Q: What surface does this minibinder cover on bacterial large ribosomal subunit protein bL17?

Target: MEHHKKFRKFGRTADYRKAFVWNLTRSLLLHGRIKTTATRAKEIRSFAEKMITRAKRDTLANRRLMLEKFDAKTVKKLFSEIAPLYKERPGGYTRILKWGNRKNDAAAVSIIELVK

Starting binder: GLEEFKKKANKIYDEALAKVKKALEKQDYDESEKIYRKYMDEMGELATDAIKNKGVSLEDVVDVLYELAGKSMDMKLPLLALIRQLRRLFQ

Predicted structure:
């Protein structure tokens, strides 16, 4: 007897979740701050800080690696504008600020932003 | 066949992109996530049906999805994730 298990859908794998977090990370790098859920902000912070640390080394190999995840505009901004700001800082390039809760589902909302 | 898959895949892509762009303009990332999940499920089901029931090869499906992934950054990474998922399923 076969039981239908709603175990995995195409939009629910770890690869898909990472793709979504990468897209939000791109938004953070482009806008400098974004508003999202607290859980999302923590995931974005991890990706963003790793990318900023790597981008401090401006090599062709590192630019190619970033082009797998980001468009050329974002990669240019990351290497030419963002990473140089943190050359003397070993980490802590972002901060997360509590914003409150959304009215429709009460999810905790945070702002994640690049530190200046 | 392949042409039917391509036509339907393009329709799903165009609808998804239009809705995602509106959500991203508002910075409504919960909405964009819902849109991505819905349309990647729909695309994955279309691709699976094409491979299992319509005589379309995995590589032809992947080629169509890869071309779509190149059209907009907003859809690229979700479609690449879908391609990886399909390869695991059918290889």
């Amino acid at each position: 007897m076969e039981h239908h298990k709603k175990f995995r859908k195409f939009g629910r794998t770890a690869d898909y979740r990472k793709a979504f977090v990468w897209n939000l990370t791109r938004s953070l790098l482009l806008h400098g701050r974004i508003k999202t859920t607290a859980t999302r902000a923590k995931e974005i912070r991890s990706f963003a800080e790793k990318m900023i640390t790597r981008a401090k080394r401006d090599t062709l190999a590192n630019r190619r690696l970033m082009l797998e995840k980001f468009d050329a505009k974002t990669v240019k901004k990351l290497f030419s504008e963002i990473a140089p700001l943190y050359k003397e800082r070993p980490g802590g390039y972002t901060r997360i600020l509590k914003w409150g809760n959304r009215k429709n589902d009460a999810a905790a909302v945070s702002i994640i932003e690049l530190v200046k | 066949g392949l042409e039917e898959f391509k036509k339907k895949a393009n329709k799903i892509y165009d609808e998804a992109l239009a809705k995602v762009k509106k959500a991203l303009e508002k910075q409504d990332y919960d909405e964009s996530e819902k849109i991505y999940r819905k349309y990647m499920d729909e695309m994955g089901e279309l691709a699976t049906d094409a491979i299992k029931n319509k005589g379309v090869s995995l590589e032809d499906v992947v080629d169509v999805l890869y071309e779509l992934a190149g059209k907009s950054m907003d859809m690229k990474l979700p479609l690449l994730a879908l391609i990886r998922q399909l390869r695991r399923l059918f290889q």

A: It covers a target loop around Phe10, a helix bearing Asp15, Tyr16 and Arg26, and patches around Ile34 and Phe70, mainly using its own second and fourth helices. All structures and binding changes here come from a model's predictions of the interface, not from measurement.

Q: With the starting binder as the baseline, what comes of changing its aspartate 74 to tyrosine?

A: Asp74 forms a salt bridge with target Arg26. The replacement is predicted to destabilize the complex. Tyrosine still rests against Arg26, but packing probably cannot repay the lost charge pairing.

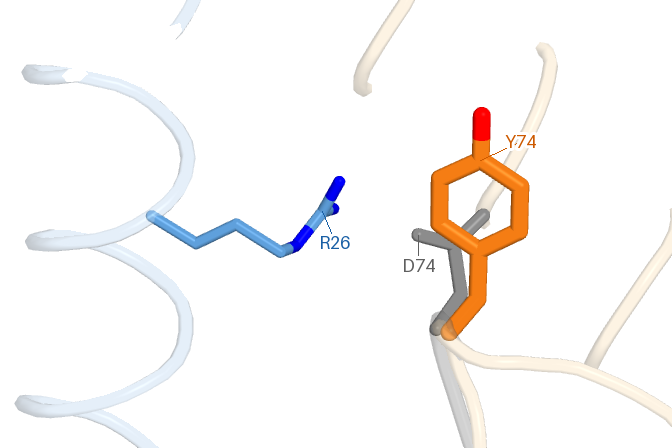
Aspartate 74 to tyrosine beside target Arg26, with the old side chain gray, the new one orange and target residues blue. Throughout, dashed lines are the polar contacts of just the one model drawn; the discussion ignores those that don't recur across predictions.

Q: What about glycine 44 to arginine with lysine 76 to tyrosine?

A: Gly44 grazes target Phe10, and Lys76 hydrogen-bonds to the backbone of target Leu67. This variant is a far poorer predicted binder. It has no reliably modelled placement, so contacts cannot say which replacement is responsible.

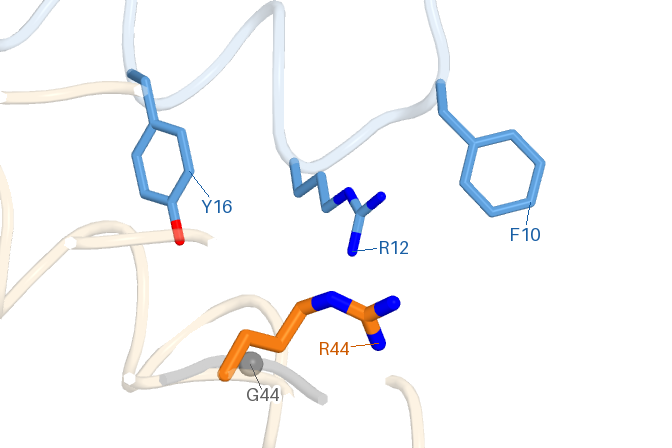
Glycine 44 to arginine, near target Phe10, Arg12 and Tyr16.

Q: And tyrosine 29 to leucine with leucine 77 to threonine?

A: Tyr29 lies against target Leu24, Ser27 and Ile34, and Leu77 against target Ala19, Trp22 and Lys69. The pair is expected to reduce affinity sharply. No dependable arrangement emerges; shrinking both side chains may remove too much packing.

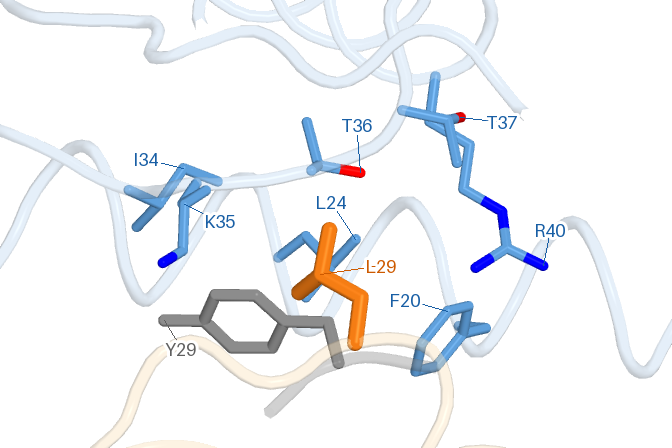
Tyrosine 29 to leucine, near target Leu24 and Ile34.

Q: How does glutamine 27 to methionine fare with alanine 81 to arginine?

A: Gln27, in a loop, brushes target His31, Ile34 and Lys35, while Ala81 sits against target Asp15. The combination is computed to be highly unfavorable. The binder's position becomes uncertain. Arginine might be too bulky despite the nearby negative charge, but its effect is not isolated.

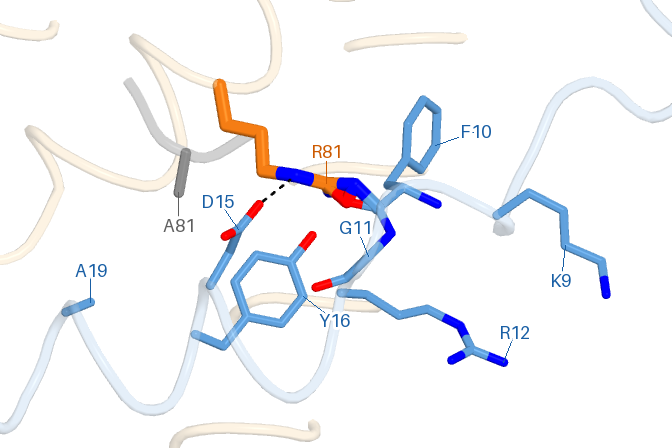
Alanine 81 to arginine, near target Asp15 and Tyr16.

Q: What does glutamate 33 to glutamine do?

A: Glu33 contacts target Phe20 and pairs with target Arg40. The variant is a poorer predicted binder. Glutamine keeps both partners, but the salt bridge becomes a hydrogen bond. Charge here seems to matter, even though binder Asp30 now pairs with Arg40.

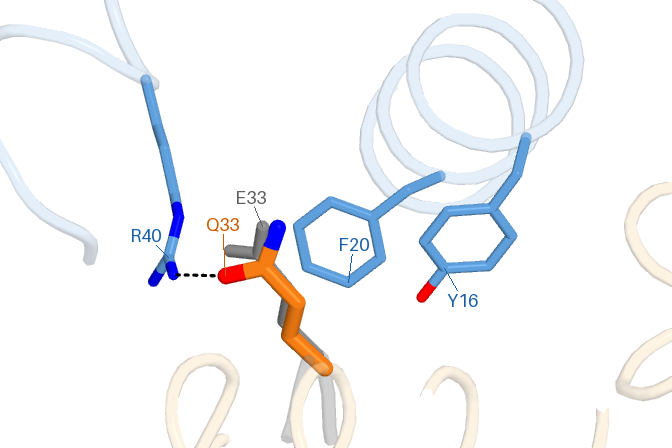
Glutamate 33 to glutamine, near target Phe20 and Arg40.

Q: What about tyrosine 29 to phenylalanine plus tyrosine 36 to phenylalanine?

A: Tyr29 covers the target's Leu24 patch; Tyr36 meets target Tyr16 and Phe20 and hydrogen-bonds to target Asn23. Removing both hydroxyls is expected to reduce affinity. The rings keep their packing, and the bond from position 36 disappears, while binder Asp74 gains a backbone hydrogen bond with Asn23. Either hydroxyl could account for the cost.

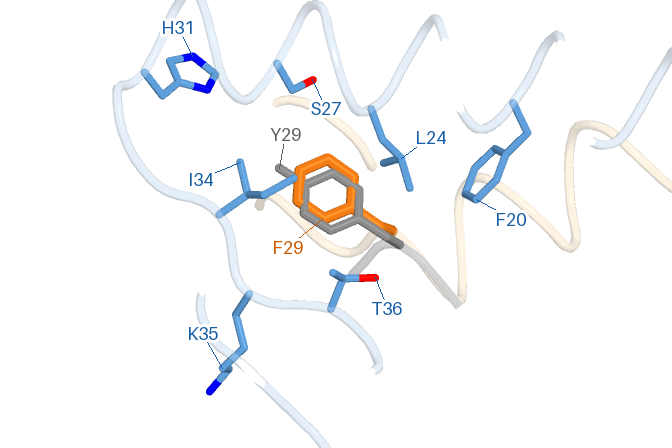
Tyrosine 29 to phenylalanine, near target Leu24, Ser27 and Ile34.

Q: And glutamate 45 to tyrosine with glutamine 85 to isoleucine?

A: Glu45 scarcely reaches target Phe10, whereas Gln85 packs against target Phe10 and Thr13. Together the replacements are computed to be unfavorable. Tyr45 stays peripheral and Ile85 adds target Phe7 and Asp15. Binder Arg37 also nears target Arg17, possibly adding repulsion, but the cause is unclear.

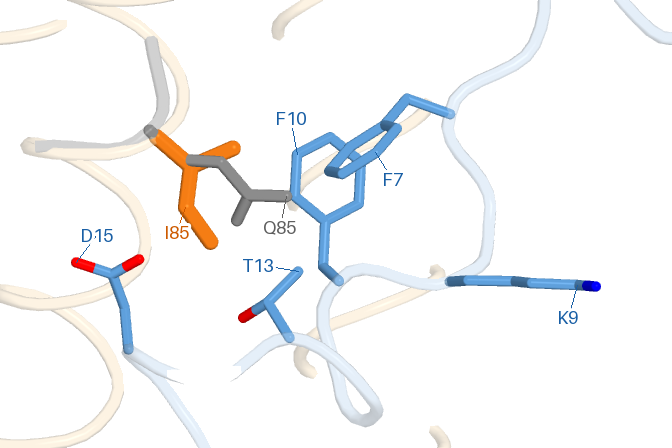
Glutamine 85 to isoleucine, near target Phe7, Phe10 and Thr13.

Q: What follows from arginine 88 to isoleucine?

A: Arg88 makes a salt bridge with target Asp15. This replacement is predicted to destabilize the complex greatly. Isoleucine finds no lasting partner, suggesting that the long, positive side chain is an important anchor.

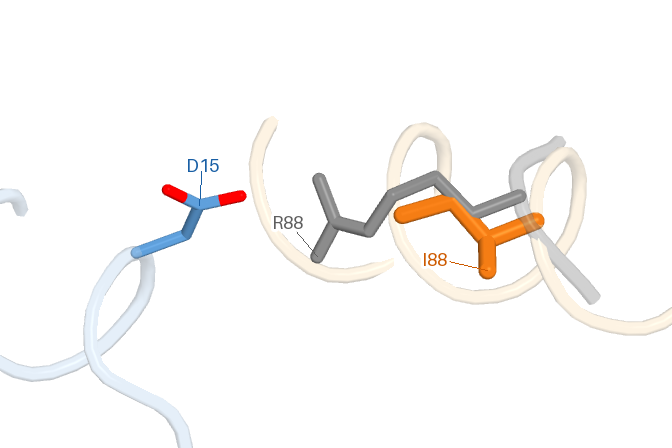
Arginine 88 to isoleucine, with target Asp15.

Q: How about tyrosine 29 to tryptophan?

A: Tyr29 rests on target Leu24, Ser27 and Ile34. Tryptophan makes a much poorer predicted binder. It keeps those neighbors, adds target Lys35 and Thr36, and hydrogen-bonds to the Lys35 backbone. These gains do not explain the result; perhaps the larger ring fits awkwardly.

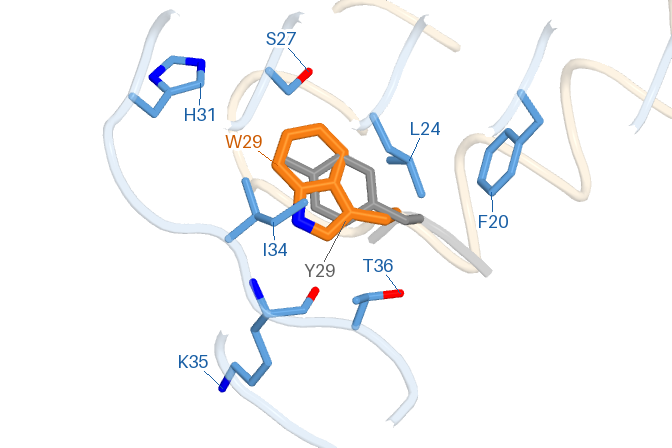
Tyrosine 29 to tryptophan, near target Ile34, Lys35 and Thr36.

Q: And leucine 77 to isoleucine with arginine 88 to glycine?

A: Leu77 contacts target Ala19, Trp22 and Lys69, and Arg88 pairs with target Asp15. A large reduction in affinity is expected. Ile77 trades Lys69 for target Asn23, and Gly88 has no steady contact. Losing the Asp15 bridge again is a plausible cause, though Ile77 may contribute.

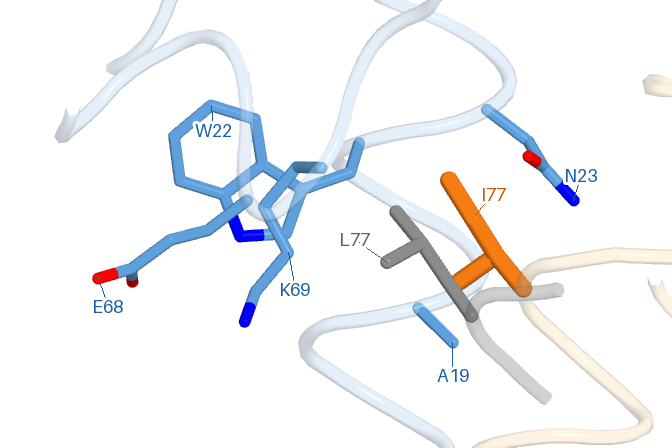
Leucine 77 to isoleucine, near target Ala19, Trp22 and Asn23.

Q: What does leucine 86 to alanine do?

A: Leu86 leans on target Phe10. Shortening it is computed to be unfavorable. Alanine touches target Phe7 instead, probably leaving the hydrophobic Phe10 ring less covered.

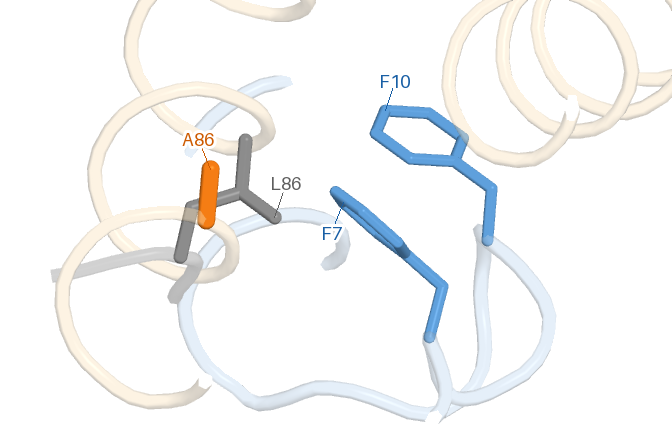
Leucine 86 to alanine, near target Phe7 and Phe10.

Q: What about tyrosine 36 to leucine with arginine 37 to isoleucine?

A: Tyr36 engages target Tyr16, Phe20 and Asn23. Arg37 meets Tyr16 through packing and a backbone hydrogen bond, close to the target's like-charged Arg12. Predicted affinity is essentially unchanged, so the baseline stays. Leu36 retains both aromatic neighbors, and Ile37 touches target Gly11 and Tyr16. Reduced repulsion may offset the lost hydrogen bonds.

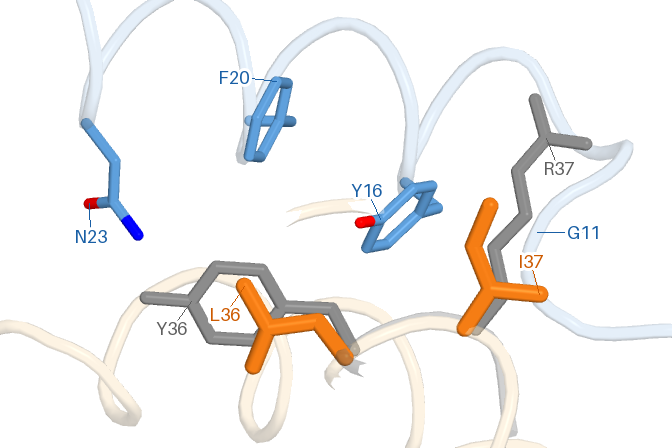
Tyrosine 36 to leucine and arginine 37 to isoleucine, near target Gly11, Tyr16 and Phe20.

Q: And aspartate 74 to arginine with leucine 86 to arginine?

A: Asp74 pairs with target Arg26, and Leu86 covers target Phe10. The complex is predicted to be strongly destabilized. No trustworthy binding geometry results, but one positive charge facing another, and a second on a hydrophobic patch, could both hurt.

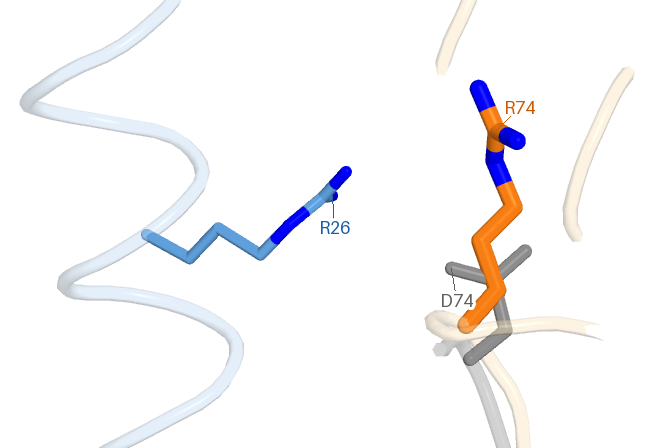
Aspartate 74 to arginine, with target Arg26.

Q: How does methionine 73 to phenylalanine fare with glutamine 85 to leucine?

A: Met73 lies against target Arg26, Phe70 and Asp71, and Gln85 against target Phe10 and Thr13. The pair is expected to enhance affinity greatly, and this variant becomes the baseline. Both keep their partners, with Phe73 adding target Lys69 and Leu85 adding target Phe7, although binder Asp41 stops packing against target Lys9. Fuller nonpolar packing is the likely gain, but neither replacement can be credited alone.

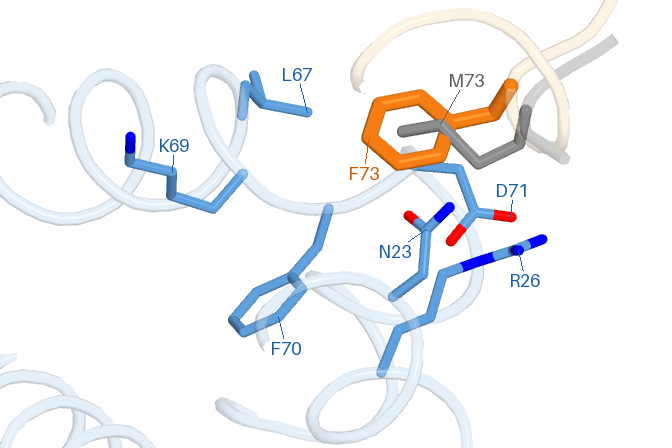
Methionine 73 to phenylalanine, near target Arg26, Lys69, Phe70 and Asp71.

Q: On that baseline, what does proline 78 to isoleucine do?

A: Pro78, in the fourth helix, touches target Tyr16. The replacement is predicted to stabilize the complex and is carried forward. Ile78 keeps that contact. Binder Arg37 shifts its packing from target Gly11 and Arg12 to Tyr16 and hydrogen-bonds to the Gly11 backbone, while Leu85 reaches target Asp15. Proline lacks the amide hydrogen that helices use, so removing it may let this helix sit better.

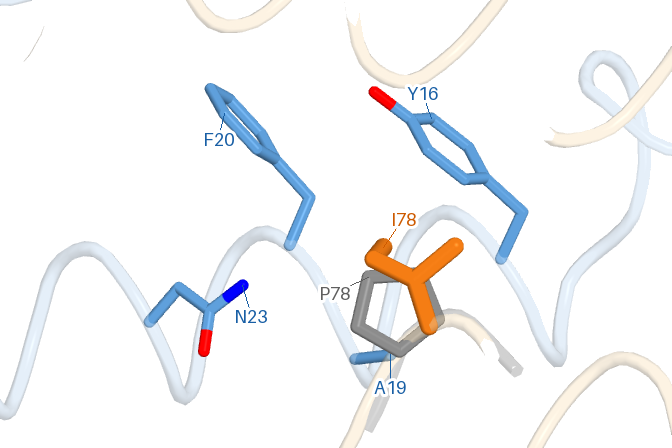
Proline 78 to isoleucine, near target Tyr16 and Ala19.

Q: What about aspartate 74 to proline with leucine 77 to asparagine?

A: Asp74 bridges to target Arg26, and Leu77 meets target Ala19, Trp22 and Lys69. This is a poorer predicted binder than the baseline. Both new residues form hydrogen bonds with target Asn23, and Asn77 adds one to the Lys69 backbone. These apparently cannot replace the lost salt bridge and Trp22 packing.

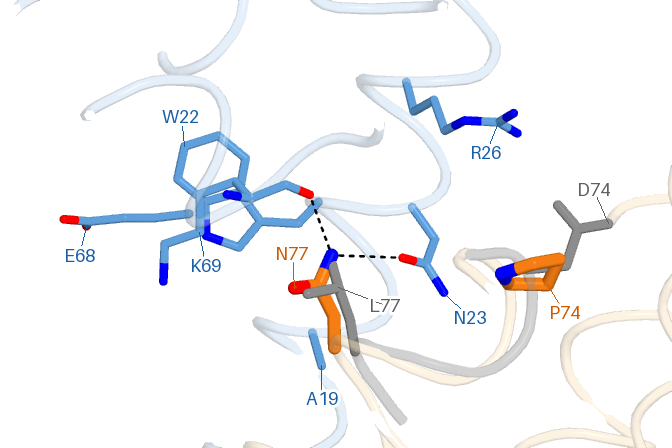
Aspartate 74 to proline and leucine 77 to asparagine, near target Trp22, Asn23 and Arg26.

Q: And glutamate 45 to serine?

A: Glu45 only skims target Phe10. The replacement is computed to be about neutral and is not kept. Serine just brushes target Lys6 and Phe10, so this position probably contributes little.

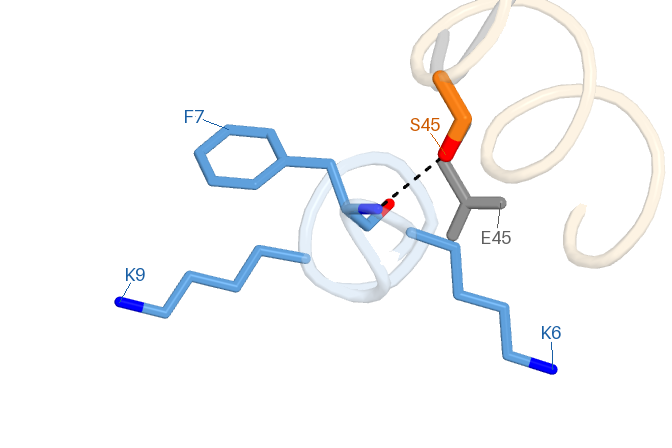
Glutamate 45 to serine, near target Lys6, Phe7 and Lys9.

Q: Which design comes out best overall?

A: The one combining methionine 73 to phenylalanine, proline 78 to isoleucine and glutamine 85 to leucine. It is a far better predicted binder than the start, with a confidently modelled interface.

Its sequence: GLEEFKKKANKIYDEALAKVKKALEKQDYDESEKIYRKYMDEMGELATDAIKNKGVSLEDVVDVLYELAGKSFDMKLILLALIRLLRRLFQ

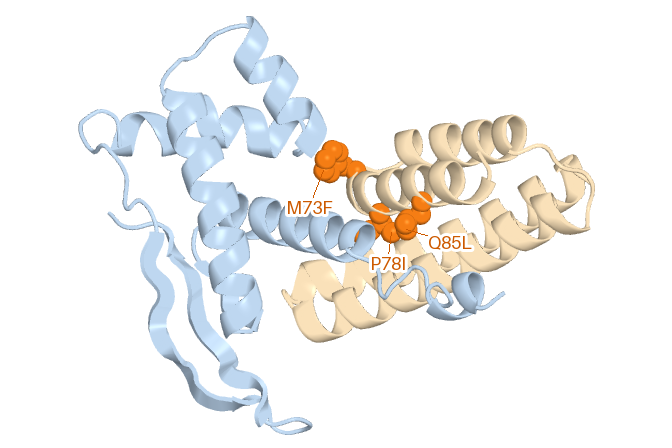
The final complex, with the target pale blue, the binder pale orange and side chains that differ from the start as orange spheres.

Q: What does this target want from a binder?

A: The predictions favor nonpolar packing flanked by matched charges. On the binder, that means Phe73 against target Phe70, Leu77 against target Trp22, Ile78 against target Tyr16, and leucines at 82, 85, 86 and 89 around target Phe10. They also favor a positive residue at 88 for target Asp15, acidic residues at 33 and 74 for target Arg40 and Arg26 respectively, and tyrosine at 29.

They argue against breaking those salt bridges, shortening binder Leu86, enlarging Tyr29 to tryptophan or keeping proline at 78. Extra contacts alone are a poor guide, since several variants gain them and still lose predicted affinity.